An antibody approaching this site on the tail collar domain from Rivihabitans pingtungensis faced a mixed chemical problem. Short helical stretches and their neighboring loops placed glutamines and serines, which need hydrogen-bond partners when buried, beside alanine, methionine and aromatic side chains, which favor nonpolar company. The binder was an antibody Fv, and a script chose each set of swaps to try on the running best. Every structure and binding outcome here was computed, with no affinity measurement behind it.

Target sequence: MEAFIGTIMPWAGNYVPQGWLACDGATYSFMQQSQFQALYAVIGNTYGGSSAAQTFAVPDLRGRVPMGAGNALRPGTVTTLSVGAGTTQLPALAVNYIICYNGLFPMRDD

Starting design: VH: EVKLVESGEGLVKPGGSLKLSCAASGFNIKYYSMSWVRQTPEKRLDWVAYIFLFSTYKYYADTVKGRFTISRDNARNTLYLQMSSLKSEDTAMYYCTRSKFIGSQIILDVWGTGTTVTVSS VL: DIVMTQSQKFMSTSVGDRVSVTCKASQNIDNDIAWYQQKSGQSPKVVIYSASKRYSGVPDRFTGSGSGTDFTLTISNVQSEDLAEYFCHQQFSPPSTFGGGTKLEIK

This is the structural model for those sequences.
Amino acid sequence: MEAFIGTIMPWAGNYVPQGWLACDGATYSFMQQSQFQALYAVIGNTYGGSSAAQTFAVPDLRGRVPMGAGNALRPGTVTTLSVGAGTTQLPALAVNYIICYNGLFPMRDD
Amino acid sequence: EVKLVESGEGLVKPGGSLKLSCAASGFNIKYYSMSWVRQTPEKRLDWVAYIFLFSTYKYYADTVKGRFTISRDNARNTLYLQMSSLKSEDTAMYYCTRSKFIGSQIILDVWGTGTTVTVSS
Amino acid sequence: DIVMTQSQKFMSTSVGDRVSVTCKASQNIDNDIAWYQQKSGQSPKVVIYSASKRYSGVPDRFTGSGSGTDFTLTISNVQSEDLAEYFCHQQFSPPSTFGGGTKLEIK
């Protein structure tokens, strides 16, 4: 089963699969790298780049926890979370995150 | 039904201007990249201009750059091509087209009926 | 710019025959090629995309093949309604470009 373009998922493999990009904040040209036009159509400039420069960026999830967006925190917002008092540390395990650029195009209502 | 219908045909002299319209029905043009493609009297297809789906980003063939302007009115569901400084080599049947993503690739899945532009003395 | 070359401008065939239309790209375009059919007096319509995939509603007698630079549209068991001009088209790298067209005729 193919994923929808724009799907983000954790990935434990040693290399990024064909059709996916690492969520490392990289900027891509949607005109010079035409294979990324569909991804740009789905995520726009939410995570960076500019249409004037023909670019967009993928999310940068390195060292970050993805969280649900809403009215208080819009998609693409980078923030810090306070947990516990002072020096509290949470155990974590780093995994890579990847985003789909070649898969099913998510249709919009007309 | 999904449909594109061009209008604005004309006979103009070199150096003249003409504005083409493309009315879309059965879908919302703001969610699609749109193009103008022309077919010369020799039946050669030339891509003319492209407008991207979420922005005002526009890209033109070198042969028309600076002379043609693509635009859209999302409220009227209409694509436009403003042509100026027309030359005899601009004589063609002009089609508006809709781009569809299949995976990461693009096809021109809907073509209009075409409208004729003739540039001659 | 990527130049798309269809070396044969005209091809003669008979109903029931098998015909192949070729297209050569001036550089690698992977499989990012589509084929368009244009019947006399009509606008073009896509028949093959991604080099080998049939668009919805296209008969099984249309097949596409090739990758990289050399591509072929094959029509088996040619029917009278297949008489048209055929164009290849790349959108691998801007500007998007068409081949010069191949007109299929009945002899």

The prefixes H: and L: mark the binder's heavy and light chains, and residues without a prefix belong to the target. Numbering is sequential along each chain and follows no antibody convention.

The predicted change in binding for the first candidate, H:p.Phe101Val/H:p.Gly103Lys, was a large decrease. In CDR-H3, H:Phe101 had lain against Gln37, Ala38, Ala41 and Phe105, while H:Gly103 had only grazed Ile5, Ala38, Asn102 and the target's own Gly103. The candidate could not be placed reliably. Shrinking the ring or adding a long, charged side chain could each have been responsible.

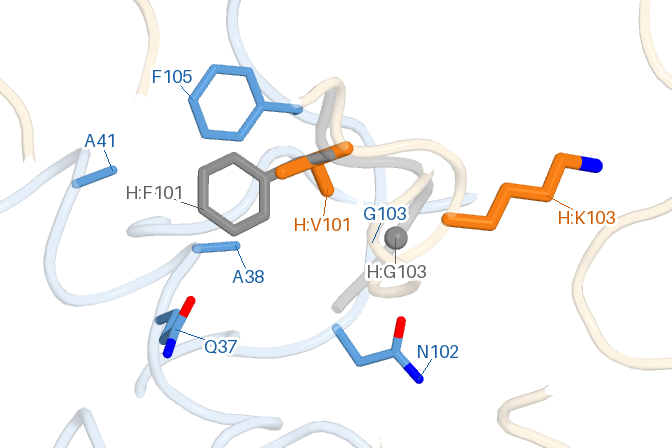
H:p.Phe101Val/H:p.Gly103Lys is laid onto the earlier pose near Gln37, Ala38, Ala41 and Phe105, with old side chains gray, new ones orange and target residues blue. Only one of the repeated predictions is pictured each time, with dashes for its possible hydrogen bonds; the discussion ignores those that don't recur across predictions.

Predicted binding with H:p.Phe52Asn/H:p.Leu53Trp/H:p.Phe54Leu worsened. In CDR-H2, H:Phe52 had rested on Gln37 and Tyr40, H:Leu53 had covered Ala41, and H:Phe54 had brushed Ala41 and Arg108. No dependable pose emerged, so lost nonpolar packing and crowding by tryptophan both remained possible causes.

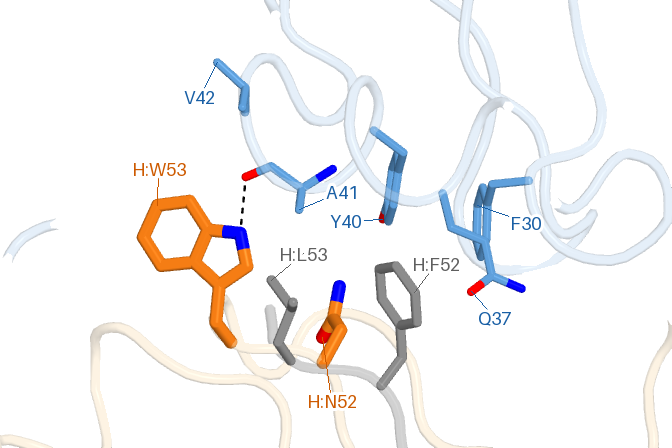
H:p.Phe52Asn/H:p.Leu53Trp is shown with Phe30, Gln37, Tyr40, Ala41 and Val42.

When H:p.Gly26Trp/H:p.Phe27Leu/H:p.Tyr59Leu/H:p.Phe101Tyr was introduced into the running best, predicted binding was greatly weakened. The two CDR-H1 residues had only skimmed Asp110, whereas H:Tyr59 had packed against Met31. Tyrosine kept a ring at H:101 but added a hydroxyl, perhaps unwelcome beside alanines. With an uncertain pose and four swaps together, that idea stayed unproven.

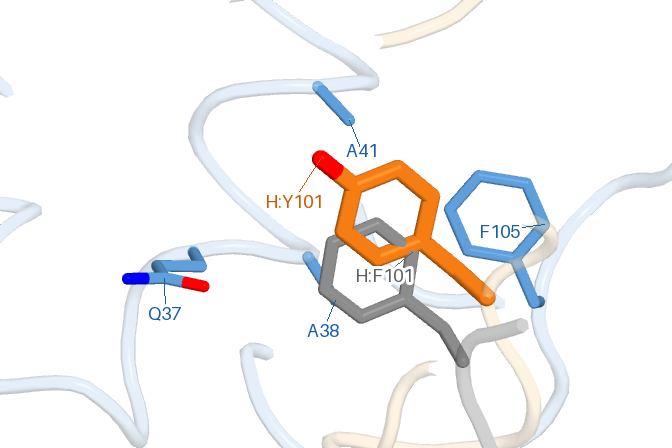
H:p.Phe101Tyr is shown with Gln37, Ala38, Ala41 and Phe105.

The binder bearing H:p.Gly103Glu was predicted to engage the target less tightly than the running best did. This swap alone replaced the glycine's light contacts with an unresolved pose. Glycine takes little room and allows backbone angles that other residues resist, so either property may have mattered near Ile5 and Asn102.

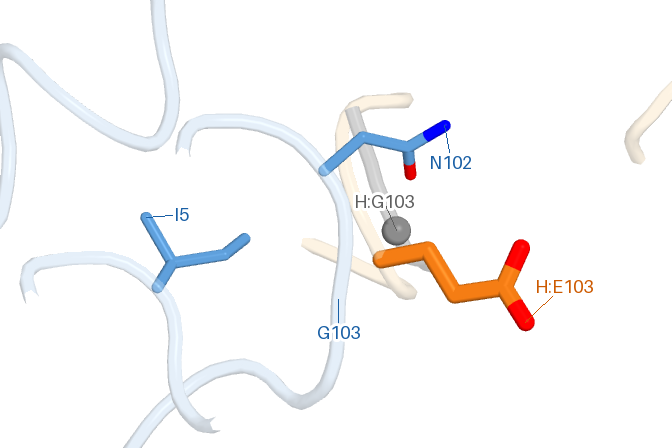
H:p.Gly103Glu is shown with the target's Ile5, Asn102 and Gly103.

Judged against the running best, the H:p.Phe101Ile/H:p.Ile106Pro variant's modelled hold on the target was much looser. H:Ile106 had just reached Gln37, and the new contacts could not be established. Isoleucine preserved the nonpolar character of H:101 without its flat face, while proline may have distorted CDR-H3.

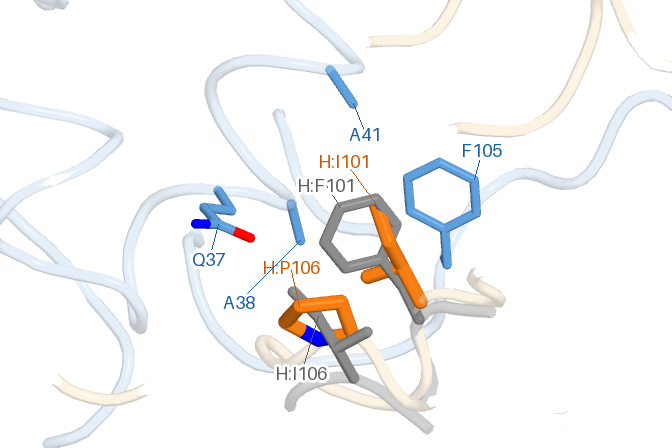
H:p.Phe101Ile/H:p.Ile106Pro is shown with Gln37, Ala38, Ala41 and Phe105.

For H:p.Thr56Ser, the computed change in binding was essentially nil. Neither residue made a lasting target contact from this CDR-H2 position, so removing a methyl group apparently cost little. The running best kept its threonine.

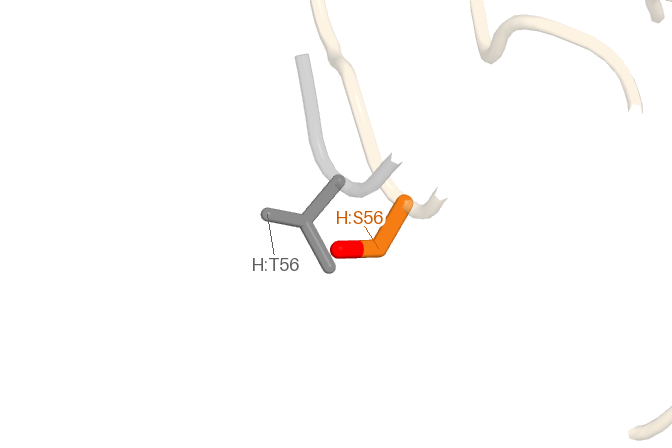
H:p.Thr56Ser is shown with no target residue close enough to be drawn.

Predicted binding with H:p.Phe52Tyr/H:p.Ser55Gly/H:p.Gly103Leu worsened sharply. H:Ser55 had lacked a steady partner, but the other swaps added a hydroxyl to the ring lying on Gln37 and Tyr40 and put bulk in place of the CDR-H3 glycine. Without a trustworthy pose, their effects could not be separated.

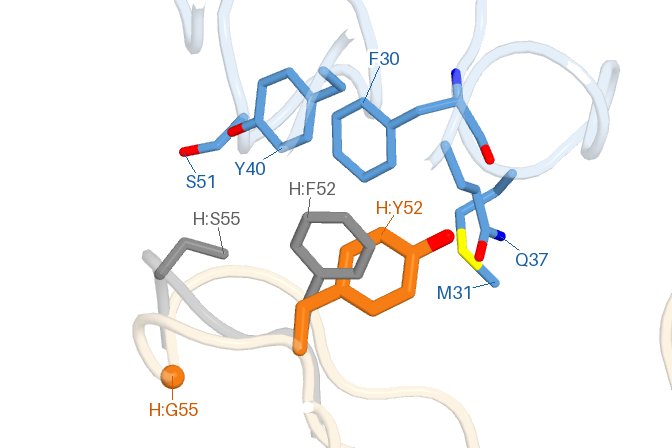
H:p.Phe52Tyr/H:p.Ser55Gly is laid onto the earlier pose near Phe30, Met31, Gln37, Tyr40 and Ser51.

When L:p.Phe92Trp was introduced, predicted binding was left essentially unchanged. This CDR-L3 residue hydrogen-bonded to Ser34 through its backbone both before and after. A main-chain bond can survive a change of side chain, which probably explained the indifference to a larger ring. The swap was not kept.

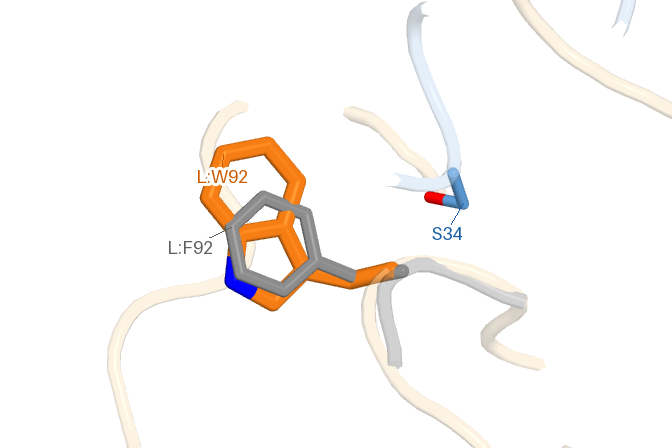
L:p.Phe92Trp is shown with Ser34.

The binder bearing H:p.Ser104Val was expected to engage the target more tightly, and became the running best. In CDR-H3, serine had packed against Gln35 and Asn102 and made a backbone hydrogen bond to Asn102. Valine retained only the Asn102 packing, and the backbone bond from L:Gln91 to Ser34 also disappeared. The contacts did not explain the gain, although a branched, nonpolar side chain may have steadied the loop.

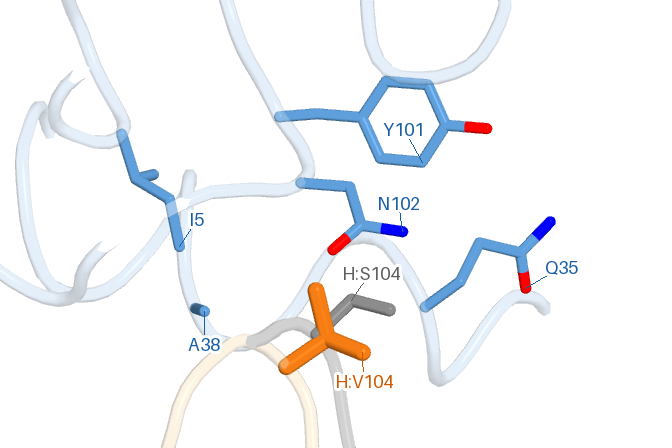
H:p.Ser104Val is shown with Ile5, Gln35, Ala38, Tyr101 and Asn102.

Judged against that design, the H:p.Asn28Thr/H:p.Tyr57Phe/L:p.Ser93Arg variant's predicted hold was firmer, and all three swaps were carried forward. H:Phe57 gave up the tyrosine's hydrogen bond to Gln54 but still packed against Phe30, Met31 and Gln54, suggesting that the hydroxyl was dispensable. H:Thr28 lost a faint contact with Asp110, the previously unengaged L:93 now grazed Gln32, and H:Phe52 extended onto Ala41. No single swap could claim the gain.

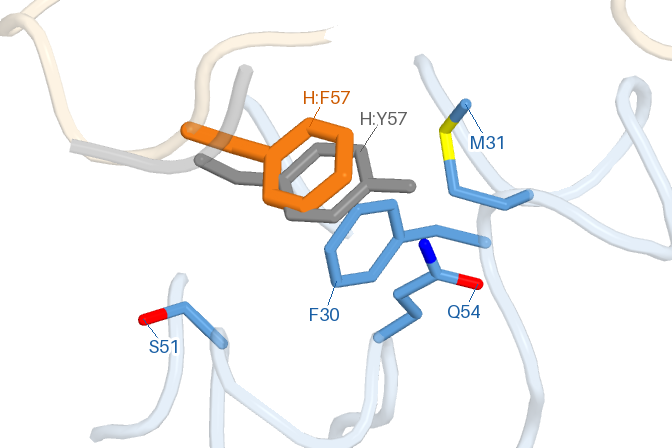
H:p.Tyr57Phe is shown with Phe30, Met31, Ser51 and Gln54.

The predicted change in binding for H:p.Leu53His/H:p.Phe101Asn/H:p.Gly103Thr was a large decrease, and the pose became uncertain. Both nonpolar residues covering Ala41 had turned polar, and the neighboring glycine had gained a branched side chain. An alanine methyl offers no hydrogen bond to repay the water stripped from a polar group, which plausibly contributed.

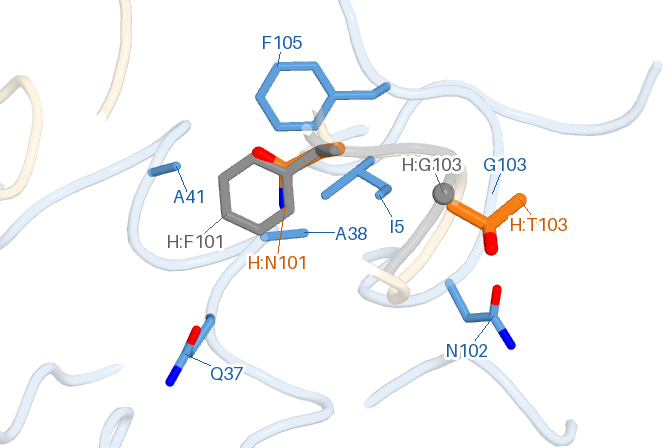
H:p.Phe101Asn/H:p.Gly103Thr is shown with the target's Ile5, Gln37, Ala38, Ala41, Asn102, Gly103 and Phe105.

Modelled binding with H:p.Tyr31Ile/H:p.Tyr50Arg/H:p.Gly103Tyr worsened. H:Ile31 still packed against Arg108, and H:Arg50 grazed Gln37 as tyrosine had. H:Tyr103 hydrogen-bonded to Glu2 and packed against the target's Glu2, Gly103 and Leu104, while H:Phe52 lost Ala41. A large residue could therefore be accommodated at H:103, though perhaps at a cost to loop shape. New contacts did not guarantee a better design.

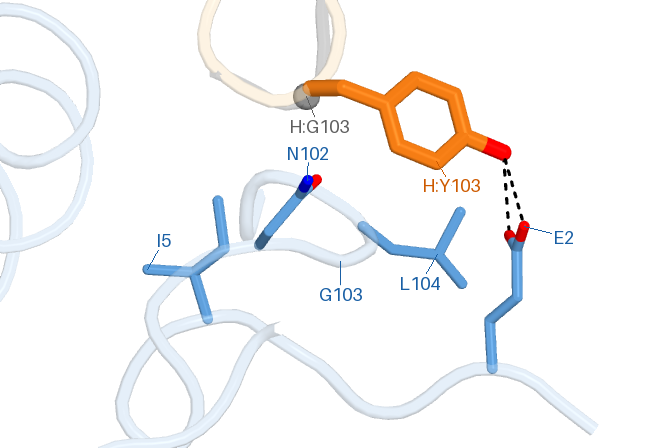
H:p.Gly103Tyr is shown with the target's Glu2, Ile5, Asn102, Gly103 and Leu104.

When H:p.Phe54Asp/L:p.Asp32Phe/L:p.Phe92Tyr/L:p.Ser96Phe was introduced, predicted binding was improved, and this candidate became the running best. In CDR-L1, aspartate had hardly reached Ser34, whereas L:Phe32 packed against Ser34 and Gln35. L:Phe96 met Met31 where serine had made no steady contact. L:Tyr92 kept the backbone bond to Ser34, and H:54 traded a slight touch on Ala41 for one on Tyr40.

Elsewhere, H:Tyr50 gained a hydrogen bond to Gln37, H:Ile106 packed against that same glutamine, and L:Gln91 recovered its bond to Ser34, while H:Thr56 lost a backbone bond to Ser51. Broader aromatic coverage by the light chain was a reasonable explanation, though no swap was isolated.

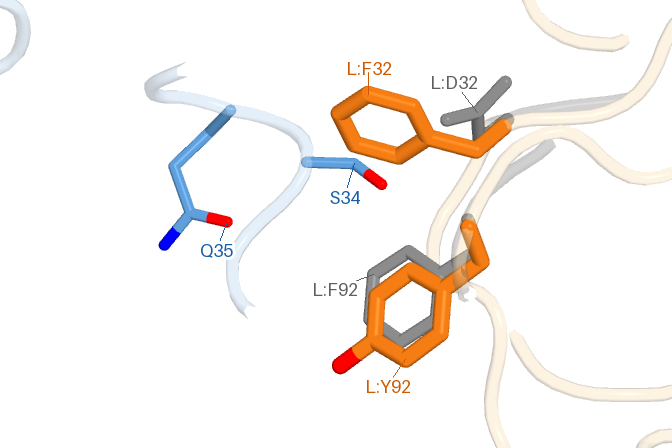
L:p.Asp32Phe/L:p.Phe92Tyr is shown with Ser34 and Gln35.

The binder bearing L:p.Asp30Asn was predicted to engage the target about as tightly as the running best did. Neither side chain made steady contact from this CDR-L1 position, so the charge seemed to matter little. Aspartate stayed.

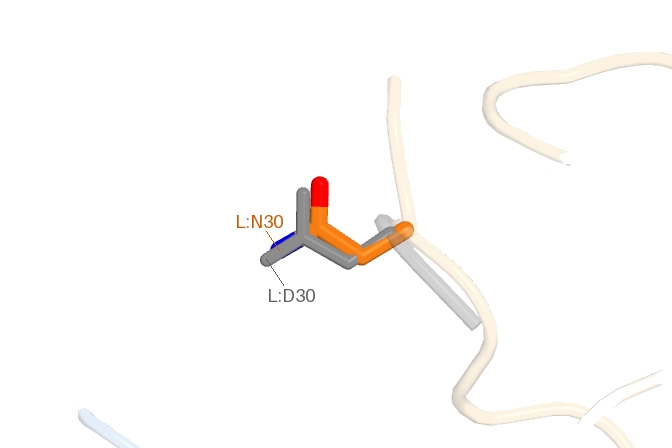
L:p.Asp30Asn is shown with no target residue near enough to be drawn.

Judged against the running best, the L:p.Pro94Gly variant's computed hold was firmer, and the swap was kept. Proline had packed against Met31, whereas glycine formed a hydrogen bond with it, backbone to backbone. Proline lacks an amide hydrogen and restricts the chain, so glycine probably freed CDR-L3 to make that pairing. Packing also appeared between H:Phe57 and Ser51, H:Tyr59 and Gln54, and H:Val104 and Tyr101.

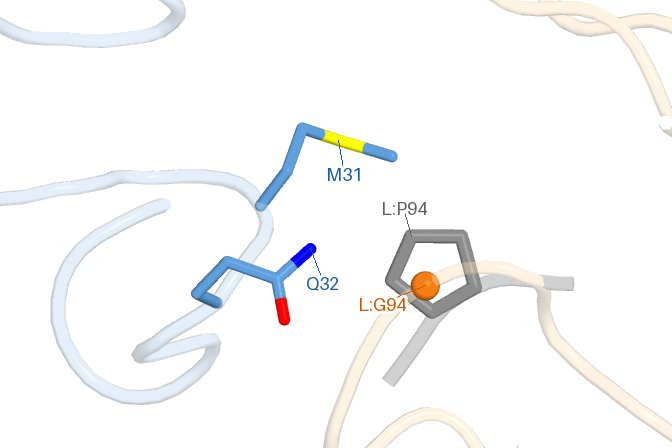
L:p.Pro94Gly is shown with Met31 and Gln32.

The predicted change in binding for H:p.Phe57Gln was a decrease. The ring had spanned Phe30, Met31, Ser51 and Gln54, but glutamine held on only to Phe30. Since tyrosine and phenylalanine had both covered this patch, a broad aromatic face seemed to be the useful feature. Phenylalanine stayed.

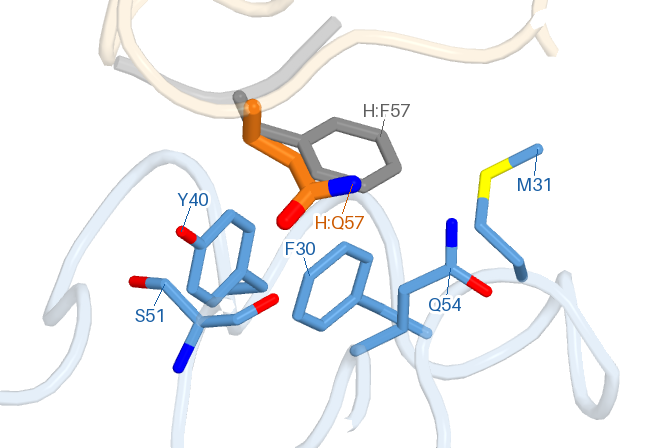
H:p.Phe57Gln is shown with Phe30, Met31, Tyr40, Ser51 and Gln54.

Predicted binding with H:p.Tyr31Asn/H:p.Phe52Met/H:p.Thr56Ser improved, giving a new running best. Tyrosine had packed against Arg108, whereas H:Asn31 also reached Met107 and hydrogen-bonded to the Arg108 backbone. Beside it, H:Lys30 gained a bond from its own backbone to Arg108 and another to the backbone of Asp109. H:Met52 kept Tyr40 and Ala41 but released Gln37, against which H:Tyr50 now packed. H:Ser56 grazed Tyr40 as well as Ser51, and H:Tyr59 lost Gln54.

The serine swap had been neutral alone in an earlier design. The new bonding to the target's C-terminal tail was thus an appealing explanation, although methionine's flexible fit could also have helped.

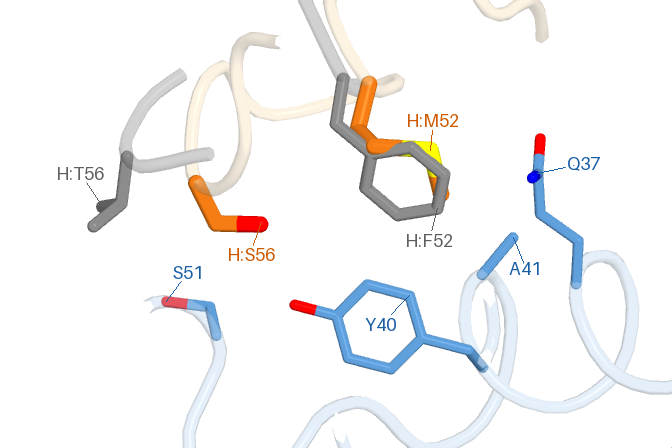
H:p.Phe52Met/H:p.Thr56Ser is shown with Gln37, Tyr40, Ala41 and Ser51.

When H:p.Ile29Ser/L:p.Gln91Tyr was introduced into the running best, predicted binding was improved, and both swaps were kept. H:29 had no steady target contact before or after, and L:Tyr91 preserved the backbone bond to Ser34. H:Thr28 gained a hydrogen bond to Asp110, while packing of H:Tyr50 on Gln37 and of L:Phe96 on Met31 was lost. The benefit may have come indirectly through loop positioning, but the contacts did not settle it.

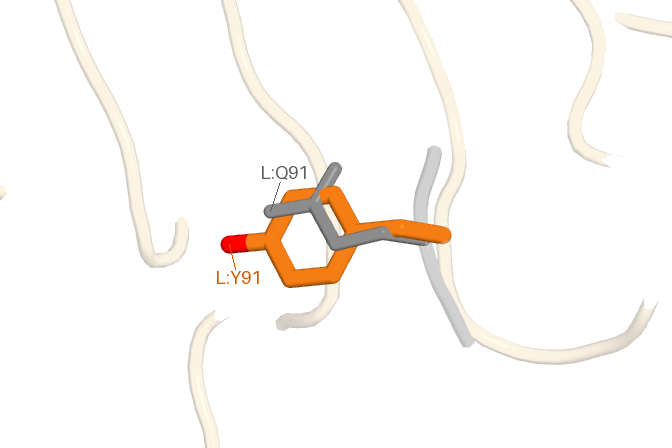
L:p.Gln91Tyr is shown with no target residue close enough to be drawn.

That candidate was the best overall, with a confidently modelled interface and predicted binding far better than that of the starting design.

Final sequence: VH: EVKLVESGEGLVKPGGSLKLSCAASGFTSKNYSMSWVRQTPEKRLDWVAYIMLDSSFKYYADTVKGRFTISRDNARNTLYLQMSSLKSEDTAMYYCTRSKFIGVQIILDVWGTGTTVTVSS VL: DIVMTQSQKFMSTSVGDRVSVTCKASQNIDNFIAWYQQKSGQSPKVVIYSASKRYSGVPDRFTGSGSGTDFTLTISNVQSEDLAEYFCHQYYRGPFTFGGGTKLEIK

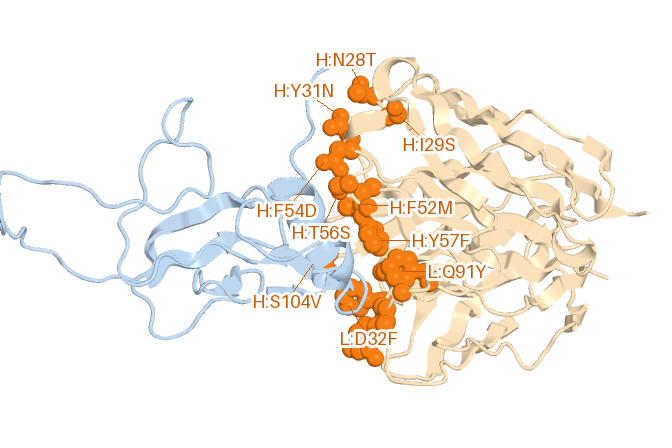
The final complex is shown with the target pale blue, the binder pale orange and side chains that differ from the start as orange spheres.

Taken together, the predictions favored nonpolar coverage of the target's helical face: phenylalanine at H:101 over Gln37, Ala38, Ala41 and Phe105, with leucine at H:53 and methionine at H:52 around Ala41. They also favored an aromatic ring at H:57 against Phe30 and Met31, and valine at H:104 beside Asn102. The ring of L:Phe32 against Gln35 and the bond from H:Tyr50 to Gln37 belonged to the favored design, though neither was tested alone.

Around this packing, the predictions favored hydrogen bonds, many involving the main chain. Glycine at L:94 paired with Met31, while L:91 and L:92 held Ser34 through their backbones and tolerated more than one side chain. The polar H:Thr28, H:Lys30 and H:Asn31 engaged the tail from Met107 to Asp110.

The changes to avoid, by the same predictions, were glutamine at H:57, a return to proline at L:94, and replacement of H:Gly103 or H:Phe101. Every candidate that altered either of those two CDR-H3 residues fared worse, although only glutamate at H:103 was tested alone, and the case for H:Phe101 rested on combined swaps.